Designing a nanobody against riboflavin synthase

How does a binder grip a surface that mixes oily aromatic rings with charged and polar groups? It must cover the rings while leaving the polar atoms partners to replace their water. That is the problem posed by this site on riboflavin synthase from a Gammaproteobacteria bacterium. Every structure and every effect on binding described here comes from computation, not experiment.

Target sequence: MFTGIVEEVCKITDIDNTNRGYKLHIEFPQFLNNLKIGDSISINGTCLTIENIIDSVYTFSLSPETLKITTLKNYKNNDFVNIETPLTINKFVSGHIVNGHIDCKAKLINIEKDINSWKIELKIDQNFTKYIIPKGCICIDGVSLTVNSINNNIFDVMIIPHTFSNTIIQYYKNDIEVNIEVDMLLKHLEKMKND

Starting nanobody: QVQLQESGGGLVQAGGSLRLSCAASGRTDSLRAMGWFRQAPGKEREFVAAVFPANGFTYYADSVKGRFTISRDNAKNTVFLQMNSLKPEDTAVYYCAGLARFRDILEPENYSYWGKGTQVTVSS

A model of the two together, with the target as the first chain:
């Protein structure tokens, strides 16, 4: 469980795609030295398990399902990723409750640059629009954000300076895909309504 | 690893304009943002404006919004601060700063590189 508050931006140092699987290697900063093999980490919103640690480099295996649903198959050496460690009893939930289970990808179709903010517009599969409401929460590449508006299958969020400077959102451009986790409360409410 | 050099400070009457320049040299590809801070005598250093070179995103302190414009010449690794409608309270030493980390742009302690500063004095 996570909060959608990015704690660090880390660099991919290597990617293995072999007969023995797909592996992601990420360099972590020294102050995250309490992490152990078997711990879960949010990587651009995807919950992955630490498989190995060599010096400052952490290794994660990607399942075929993860590669299909997320943006992770498109990553390259030297790309930056948003990192969040698991929710603890002493951690503030400054965002919202996030599982780290990506529901779909969305396509960035427009960036409107405003004074002291960005408005980004994202196109999402129609099947997920029922979970996106104005003033509701959404997790984008592991970043908890508030939905500003939605029209058909295009929604927008505002990016403030703190979020911009502390995350990979500063590298966003038109036509990229991003990982989406919809608010699990809205999925539960839908299930209750349909039952 | 990054050196920053300001120029363009001076004395100006209230309502006037100045243009500050900051030339960056060295490992400038490590910079995620470049910004301006200012410090009046006896006060803490305060954020003025910043620009992100990768995408042109800019941010301004409320006290200068609408009067100051930050811009960058990517070819020369130079950042400019166009200061219009200057007021006596804008009087300060202005510092160019370089951010190399994924950290908050408003906090001076997050910036790794600093210029020597240039004096701006606005007479009433």
């Amino acid at each position: 469980m996570f909060t959608g508050i990015v704690e660090e931006v880390c660099k991919i140092t290597d990617i293995d795609n072999t007969n023995r699987g797909y592996k992601l290697h990420i360099e972590f900063p020294q102050f995250l030295n309490n992490l152990k093999i078997g711990d879960s980490i949010s990587i651009n919103g995807t919950c992955l398990t630490i498989e190995n640690i060599i010096d400052s480099v952490y290794t994660f295996s990607l399942s075929p399902e993860t590669l299909k649903i997320t943006t992770l198959k498109n990553y390259k050496n030297n790309d930056f990723v948003n990192i969040e460690t698991p929710l603890t009893i002493n951690k503030f939930v400054s965002g919202h409750i996030v599982n780290g289970h990506i529901d779909c990808k969305a396509k960035l179709i427009n960036i409107e640059k405003d004074i002291n903010s960005w408005k980004i517009e994202l196109k999402i599969d129609q099947n997920f629009t029922k979970y996106i409401i104005p003033k509701g929460c959404i997790c984008i590449d592991g970043v908890s954000l508030t939905v500003n508006s939605i029209n058909n299958n295009i929604f927008d969020v505002m990016i403030i300076p703190h979020t911009f400077s502390n995350t990979i959102i500063q590298y966003y451009k038109n036509d990229i895909e991003v990982n989406i986790e919809v608010d699990m409360l809205l999925k539960h409410l839908e299930k209750m309504k349909n039952d | 690893q990054v050196q920053l050099q300001e120029s363009g400070g001076g004395l100006v009457q209230a309502g006037g304009s100045l243009r500050l320049s900051c030339a960056a040299s060295g490992r400038t590809d490590s910079l995620r943002a470049m910004g301006w801070f200012r410090q009046a005598p006896g006060k803490e250093r305060e954020f003025v404006a910043a620009v992100f070179p990768a995408n042109g995103f800019t941010y301004y302190a409320d006290s200068v919004k609408g009067r100051f414009t930050i811009s960058r010449d990517n070819a020369k690794n130079t950042v400019f601060l166009q200061m219009n409608s200057l007021k006596p309270e804008d009087t300060a030493v202005y510092y160019c700063a370089g951010l190399a980390r994924f950290r908050d742009i408003l906090e001076p302690e997050n910036y790794s590189y600093w210029g020597k500063g240039t004096q701006v004095t606005v007479s009433s």

Numbering runs sequentially along each chain, not by an antibody scheme. Each trial mutates the binder's best design so far, the baseline, and is compared with it.

What happens with p.Arg32Leu in CDR1 and p.Phe57His in CDR2? Result: a large predicted loss. Binder Arg32 had lain against target Phe80 and hydrogen-bonded to Tyr171, while Phe57 covered target Asn116, Ser117, Trp118 and Phe164. The variant has no reliable pose, so its contacts are unknown.

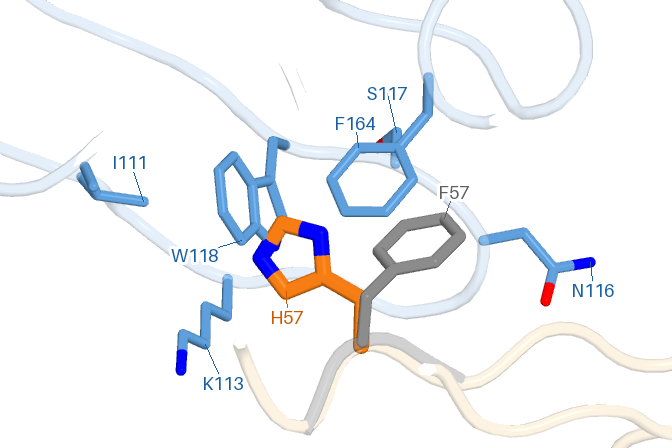
The p.Phe57His variant is overlaid on the earlier pose near target Trp118 and Phe164, with the old side chain gray, the new one orange and target residues blue. Only one of the repeated predictions is pictured each time, with dashes for its possible hydrogen bonds; the text follows the consensus of the predictions, so the two can differ.

What about p.Phe57Ser with p.Phe102Tyr in CDR3? Result: the pair is predicted to weaken binding greatly. Serine removes a ring, and tyrosine adds a hydroxyl where binder Phe102 nestles among target Val9, Phe80, Asn166, Gln170 and Tyr171. Either could be costly, but no dependable pose emerges.

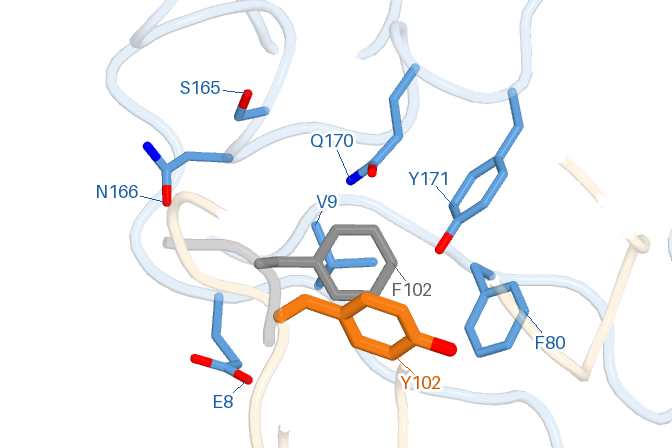
The p.Phe102Tyr mutation is shown with target Val9, Phe80 and Tyr171.

How does p.Phe57His fare alongside p.Pro53Leu, also in CDR2? Result: the modelled interaction gets much weaker. Position 53 makes no lasting contact either way. Histidine touches target Ile111 and hydrogen-bonds to Trp118, but the pose shifts, and binder Asn55 and Tyr60 lose backbone hydrogen bonds to target Lys113 and Asn116, respectively.

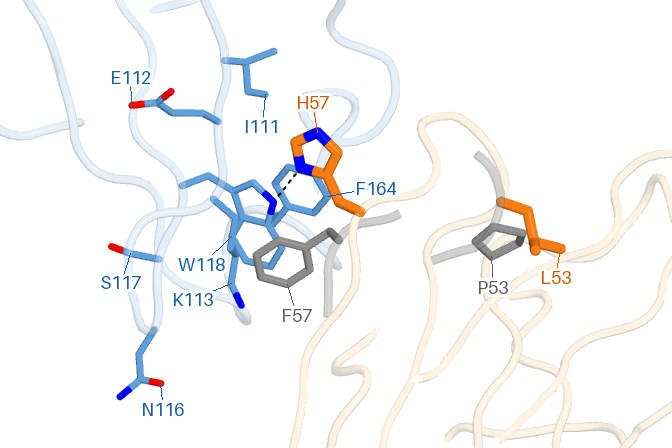
The p.Phe57His and p.Pro53Leu mutations are shown with target Ile111, Trp118 and Phe164.

And if p.Pro53Leu accompanies p.Tyr59Met in CDR2? Result: a predicted gain, and both enter the baseline. Methionine keeps tyrosine's contact with target Pro161 and trades Asn116 for Trp118. Binder Phe52 also reaches that tryptophan, while Asn55 leaves it. A flexible, nonpolar chain may fit the indole ring better, although Leu53 could contribute by reshaping the loop.

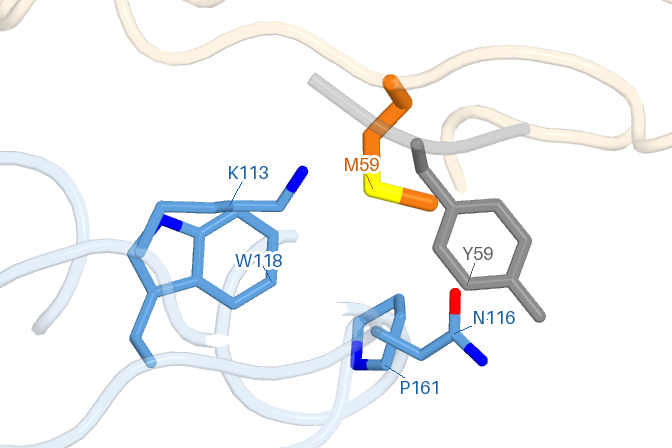
The p.Tyr59Met mutation is shown with target Asn116, Trp118 and Pro161.

What follows from p.Asn55Phe in CDR2 and p.Asp104Asn in CDR3? Result: this is expected to be a far weaker binder, with no trustworthy pose. Phenylalanine cannot reproduce binder Asn55's hydrogen bond to the backbone of target Gln170. The other mutation removes a charge near target His162.

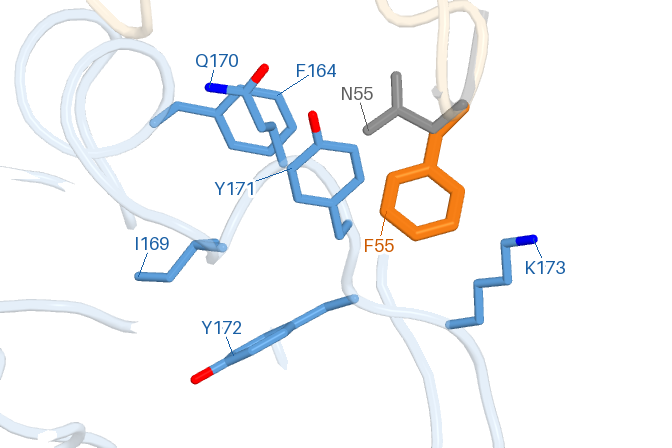
The p.Asn55Phe variant is overlaid on the earlier pose near target Phe164 and Gln170.

What do p.Phe52Pro in CDR2 and p.Phe102Val do? Result: they are predicted to destabilize the complex severely, leaving its arrangement uncertain. Binder Phe52 had rested on target Trp118, Phe164, Ser165 and Gln170. Both replacements are smaller, so they probably give up much of the buried surface.

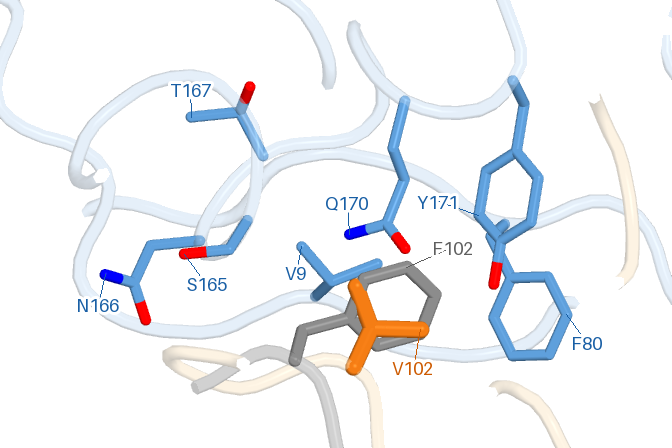
The p.Phe102Val mutation is shown with target Val9, Phe80 and Tyr171.

How about neighbouring CDR3 mutations, p.Arg101Tyr and p.Phe102Tyr? Result: a large predicted loss. Binder Arg101 had no persistent target contact, which casts suspicion on the hydroxyl at 102. Without a reliable pose, however, altered loop shape is also plausible.

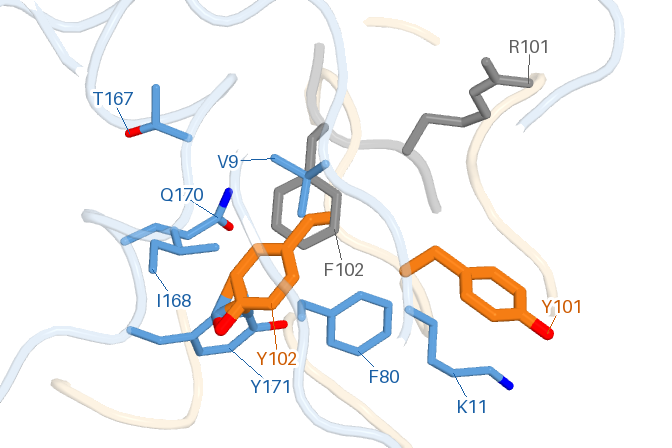
The p.Phe102Tyr and p.Arg101Tyr mutations are shown with target Val9, Phe80 and Tyr171.

What comes of p.Phe57Met with p.Arg103Tyr in CDR3? Result: the modelled interaction weakens sharply. Methionine retains target Trp118 and Phe164 but gives up Ile111, Glu112 and Lys113. Tyrosine only grazes target Glu8, where arginine had formed a salt bridge. Both packing and charge pairing appear to suffer.

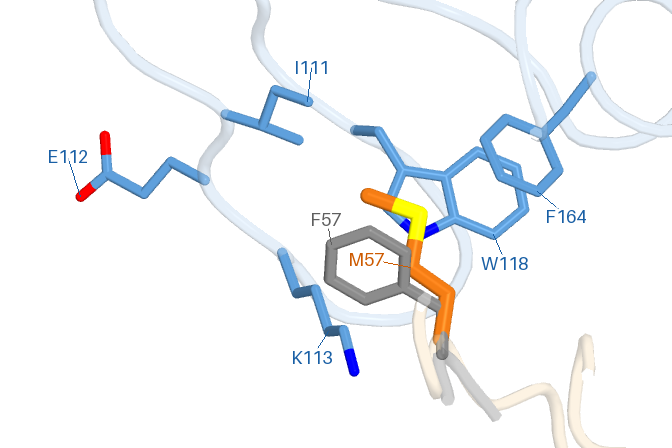
The p.Phe57Met mutation is shown with target Ile111, Trp118 and Phe164.

Where do p.Leu53Trp, p.Met59Tyr and p.Asp104Pro lead? Result: binding is predicted to weaken greatly. Binder position 53 still has no steady contact, and Tyr59 returns from target Trp118 to Asn116. Proline meets target Asn166 but lacks aspartate's hydrogen-bonding side chain. Despite new hydrogen bonds elsewhere, binder Lys65 loses its bond to target Asn116.

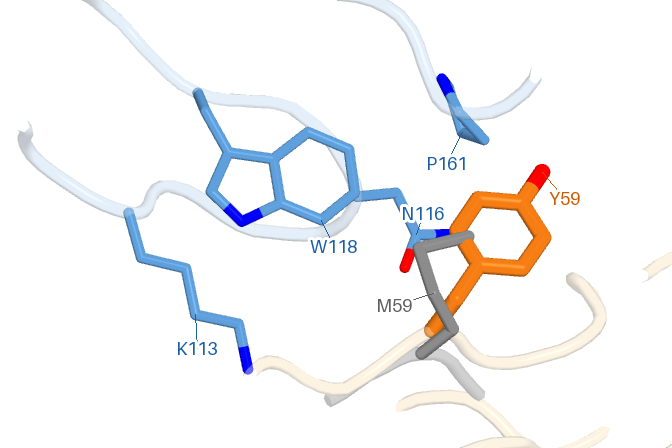
The p.Met59Tyr mutation is shown with target Asn116, Trp118 and Pro161.

What if p.Arg32Asn joins the CDR2 mutations p.Ala54Leu and p.Phe57Tyr? Result: a much weaker binder is expected. Asparagine loses arginine's contact with target Phe80 and its hydrogen bond to Tyr171. Leucine touches target Tyr171, as alanine did, while binder Tyr57 lets go of target Ile111 and Glu112. No one mutation can be singled out.

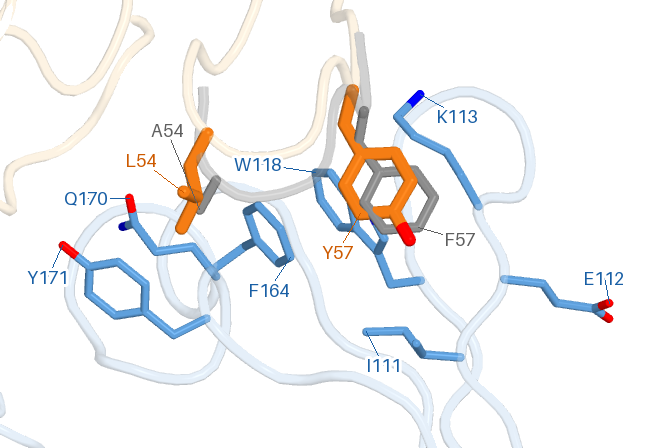
The p.Phe57Tyr and p.Ala54Leu mutations are shown with target Trp118, Phe164 and Tyr171.

What does p.Asn55Gln do together with p.Phe57His? Result: the pair is predicted to strengthen binding and is carried forward. The longer glutamine moves the backbone hydrogen bond from target Gln170 to Tyr171 and lies against that tyrosine. Histidine covers less than phenylalanine, but keeps target Trp118 and Phe164 and hydrogen-bonds to the tryptophan. Given its earlier showings, His57's value seems to depend on the surrounding loop.

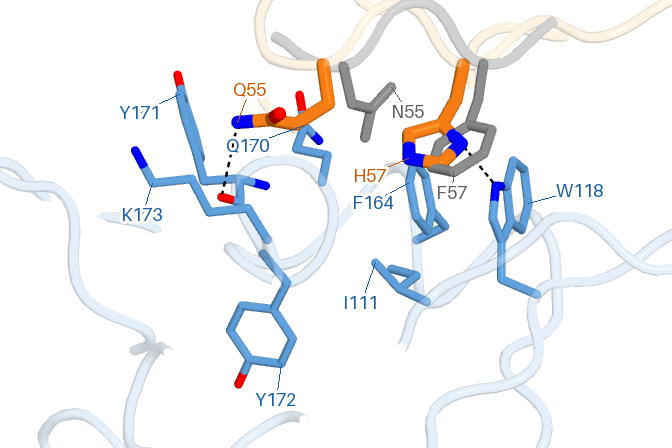
The p.Phe57His and p.Asn55Gln mutations are shown with target Trp118, Phe164 and Tyr171.

How does p.Arg32Leu fare with p.Ile105Val in CDR3? Result: a predicted loss. Leucine merely brushes target Gln170 and Tyr171, surrendering arginine's hydrogen bond and its contact with Phe80. Valine, like isoleucine, skims target Ser165. Binder Phe102 gains target Thr167, apparently without making up the difference.

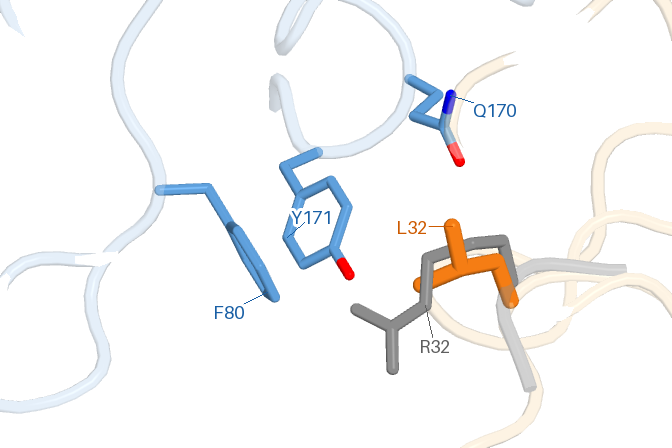
The p.Arg32Leu mutation is shown with target Phe80, Gln170 and Tyr171.

What about p.Arg32Leu and p.Ile105Val plus p.Met34Val in CDR1? Result: the modelled interaction is again weaker than the baseline's. Positions 32 and 105 behave as before. Neither residue at 34 holds the target, yet binder Phe52 loses target Trp118, perhaps through repacking inside the nanobody.

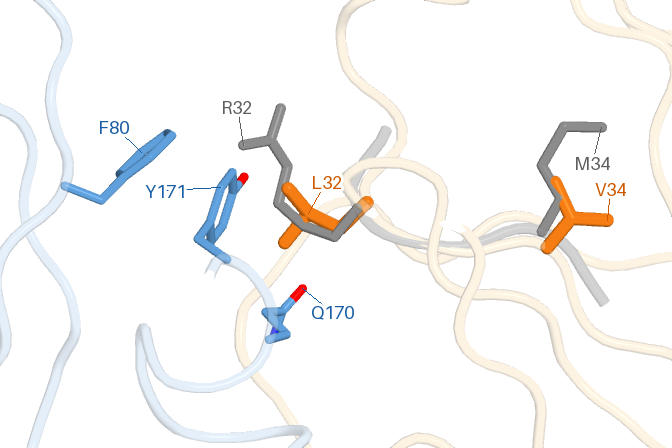
The p.Arg32Leu and p.Met34Val mutations are shown with target Phe80, Gln170 and Tyr171.

And p.Arg32Leu with p.Ser112Asp in CDR3? Result: predicted binding is essentially unchanged, so the baseline stays. Binder position 112 has no sustained target contact before or after. Arginine's contacts disappear again and binder Phe102 picks up target Thr167, suggesting that Arg32 is dispensable in some settings.

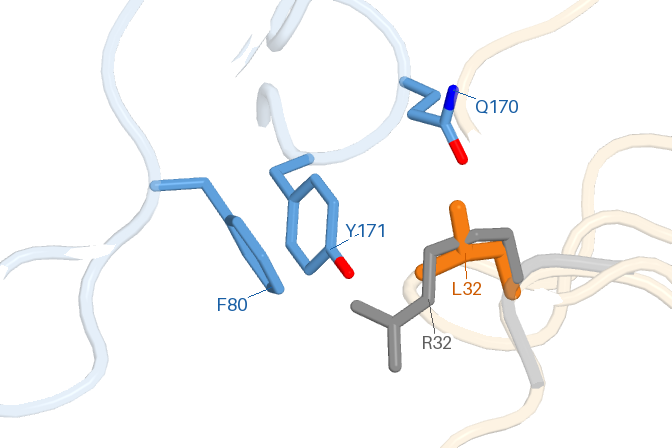
The p.Arg32Leu mutation is shown with target Phe80, Gln170 and Tyr171.

What follows p.Arg32Gly, p.Ala54Ile and p.Phe102Trp? Result: the complex is predicted to be strongly destabilized, and no convincing pose is found. All three binder positions had touched target Tyr171. Removing one side chain while enlarging the others may spoil the fit around that ring.

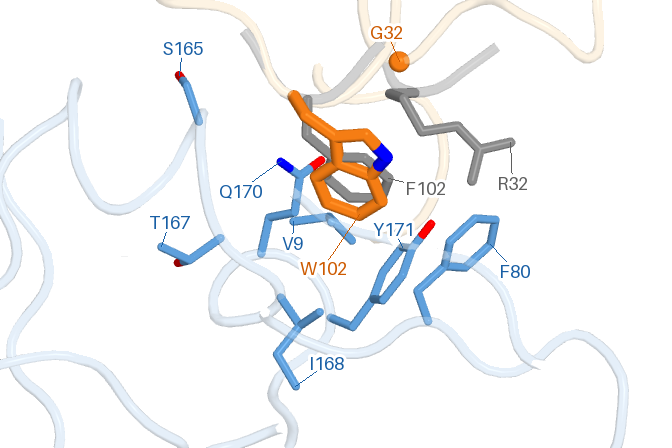
The p.Phe102Trp and p.Arg32Gly mutations are shown with target Val9, Phe80 and Tyr171.

What if p.Arg32Leu and p.Ile105Val come with p.Leu106Val in CDR3? Result: this is expected to be a stronger binder, and all three join the baseline. The contact changes match those of the first two mutations alone, including binder Phe102 reaching target Thr167. That pair gave a predicted loss, so p.Leu106Val makes the difference here. Position 106 never steadily touches the target, and the contacts do not explain the gain; an effect on loop shape is possible.

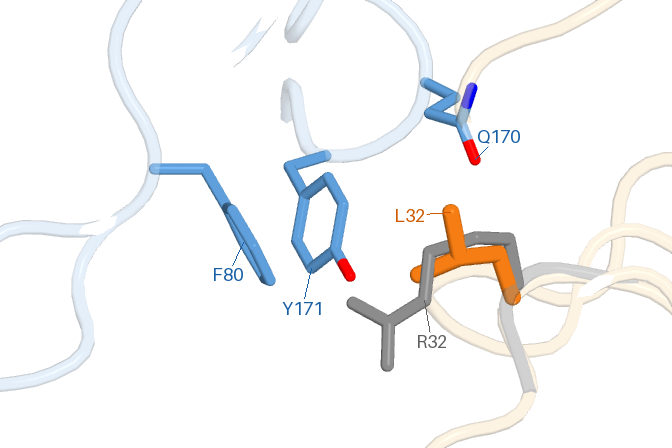
The p.Arg32Leu mutation is shown with target Phe80, Gln170 and Tyr171.

How do p.Thr58Asp in CDR2 and p.Phe102Tyr fare? Result: a large predicted loss. Aspartate keeps the backbone hydrogen bond to target Lys113 and adds a salt bridge. Tyrosine hydrogen-bonds to target Tyr171 but loses Asn166 and Thr167. Binder Phe52 and Lys65 also release target Trp118 and Asn116, respectively. New polar bonds may not repay the cost of shedding water and disturbing the fit.

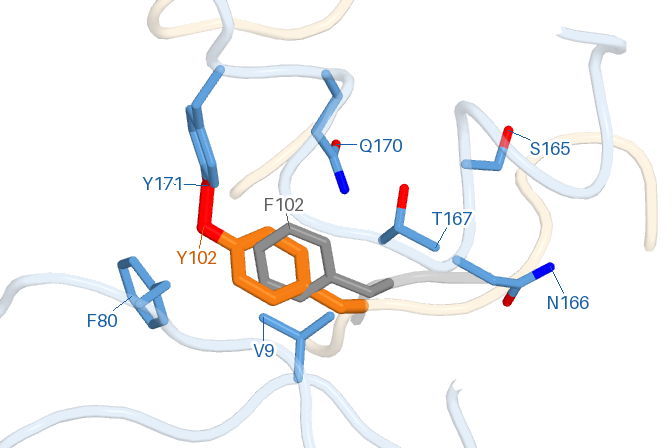
The p.Phe102Tyr mutation is shown with target Asn166, Thr167 and Tyr171.

What do p.Leu32Arg, p.Gln55Ser and p.Asp104Asn bring? Result: the modelled interaction gets far weaker, with no reliable pose. Arginine returns where leucine made only light contact, and serine may be too short to match glutamine against target Tyr171. Binder Asp104 had hydrogen-bonded to target His162 and Asn166, which a neutral amide might do less well.

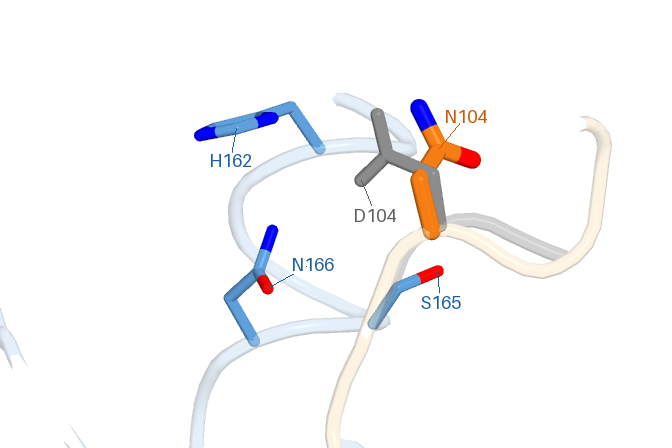
The p.Asp104Asn mutation is shown with target His162, Ser165 and Asn166.

The best design carries p.Arg32Leu, p.Pro53Leu, p.Asn55Gln, p.Phe57His, p.Tyr59Met, p.Ile105Val and p.Leu106Val. It is predicted to bind far more strongly than the starting nanobody, with a confidently modelled interface.

Final sequence: QVQLQESGGGLVQAGGSLRLSCAASGRTDSLLAMGWFRQAPGKEREFVAAVFLAQGHTMYADSVKGRFTISRDNAKNTVFLQMNSLKPEDTAVYYCAGLARFRDVVEPENYSYWGKGTQVTVSS

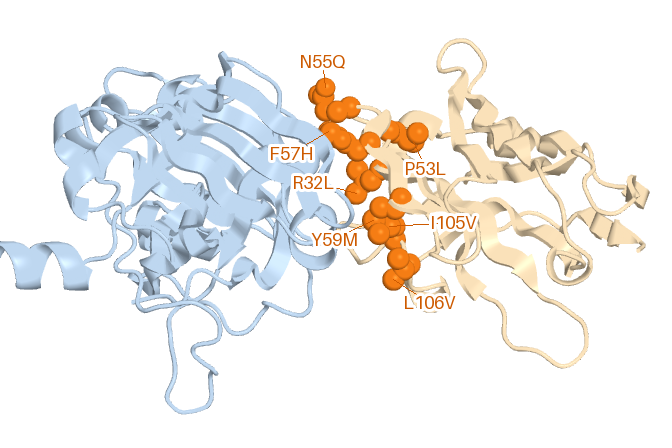
The final complex is shown with the target pale blue, the binder pale orange and side chains that differ from the start as orange spheres.

What, then, does this target want? The predictions favor close packing on two aromatic patches. Around target Trp118 and Phe164, the binder supplies an aromatic Phe52, a flexible nonpolar Met59 and, alongside Gln55, a hydrogen-bonding His57. Around target Val9, Phe80 and Tyr171, it supplies the plain ring of Phe102, with small Ala54 and longer Gln55 against the tyrosine.

At the polar edges, they favor a positive Arg103 facing target Glu8, and an acidic Asp104 facing target His162 and Asn166. Binder Thr58's backbone bonds to target Lys113, and framework Lys65 to target Asn116. Away from direct contact, Val106 helps in the company of Leu32 and Val105.

The predictions argue against shrinking, enlarging or adding a hydroxyl to Phe102, removing the ring at 52 or 57, and neutralizing 103 or 104. Each of these came with other mutations, so they are cautions rather than isolated effects.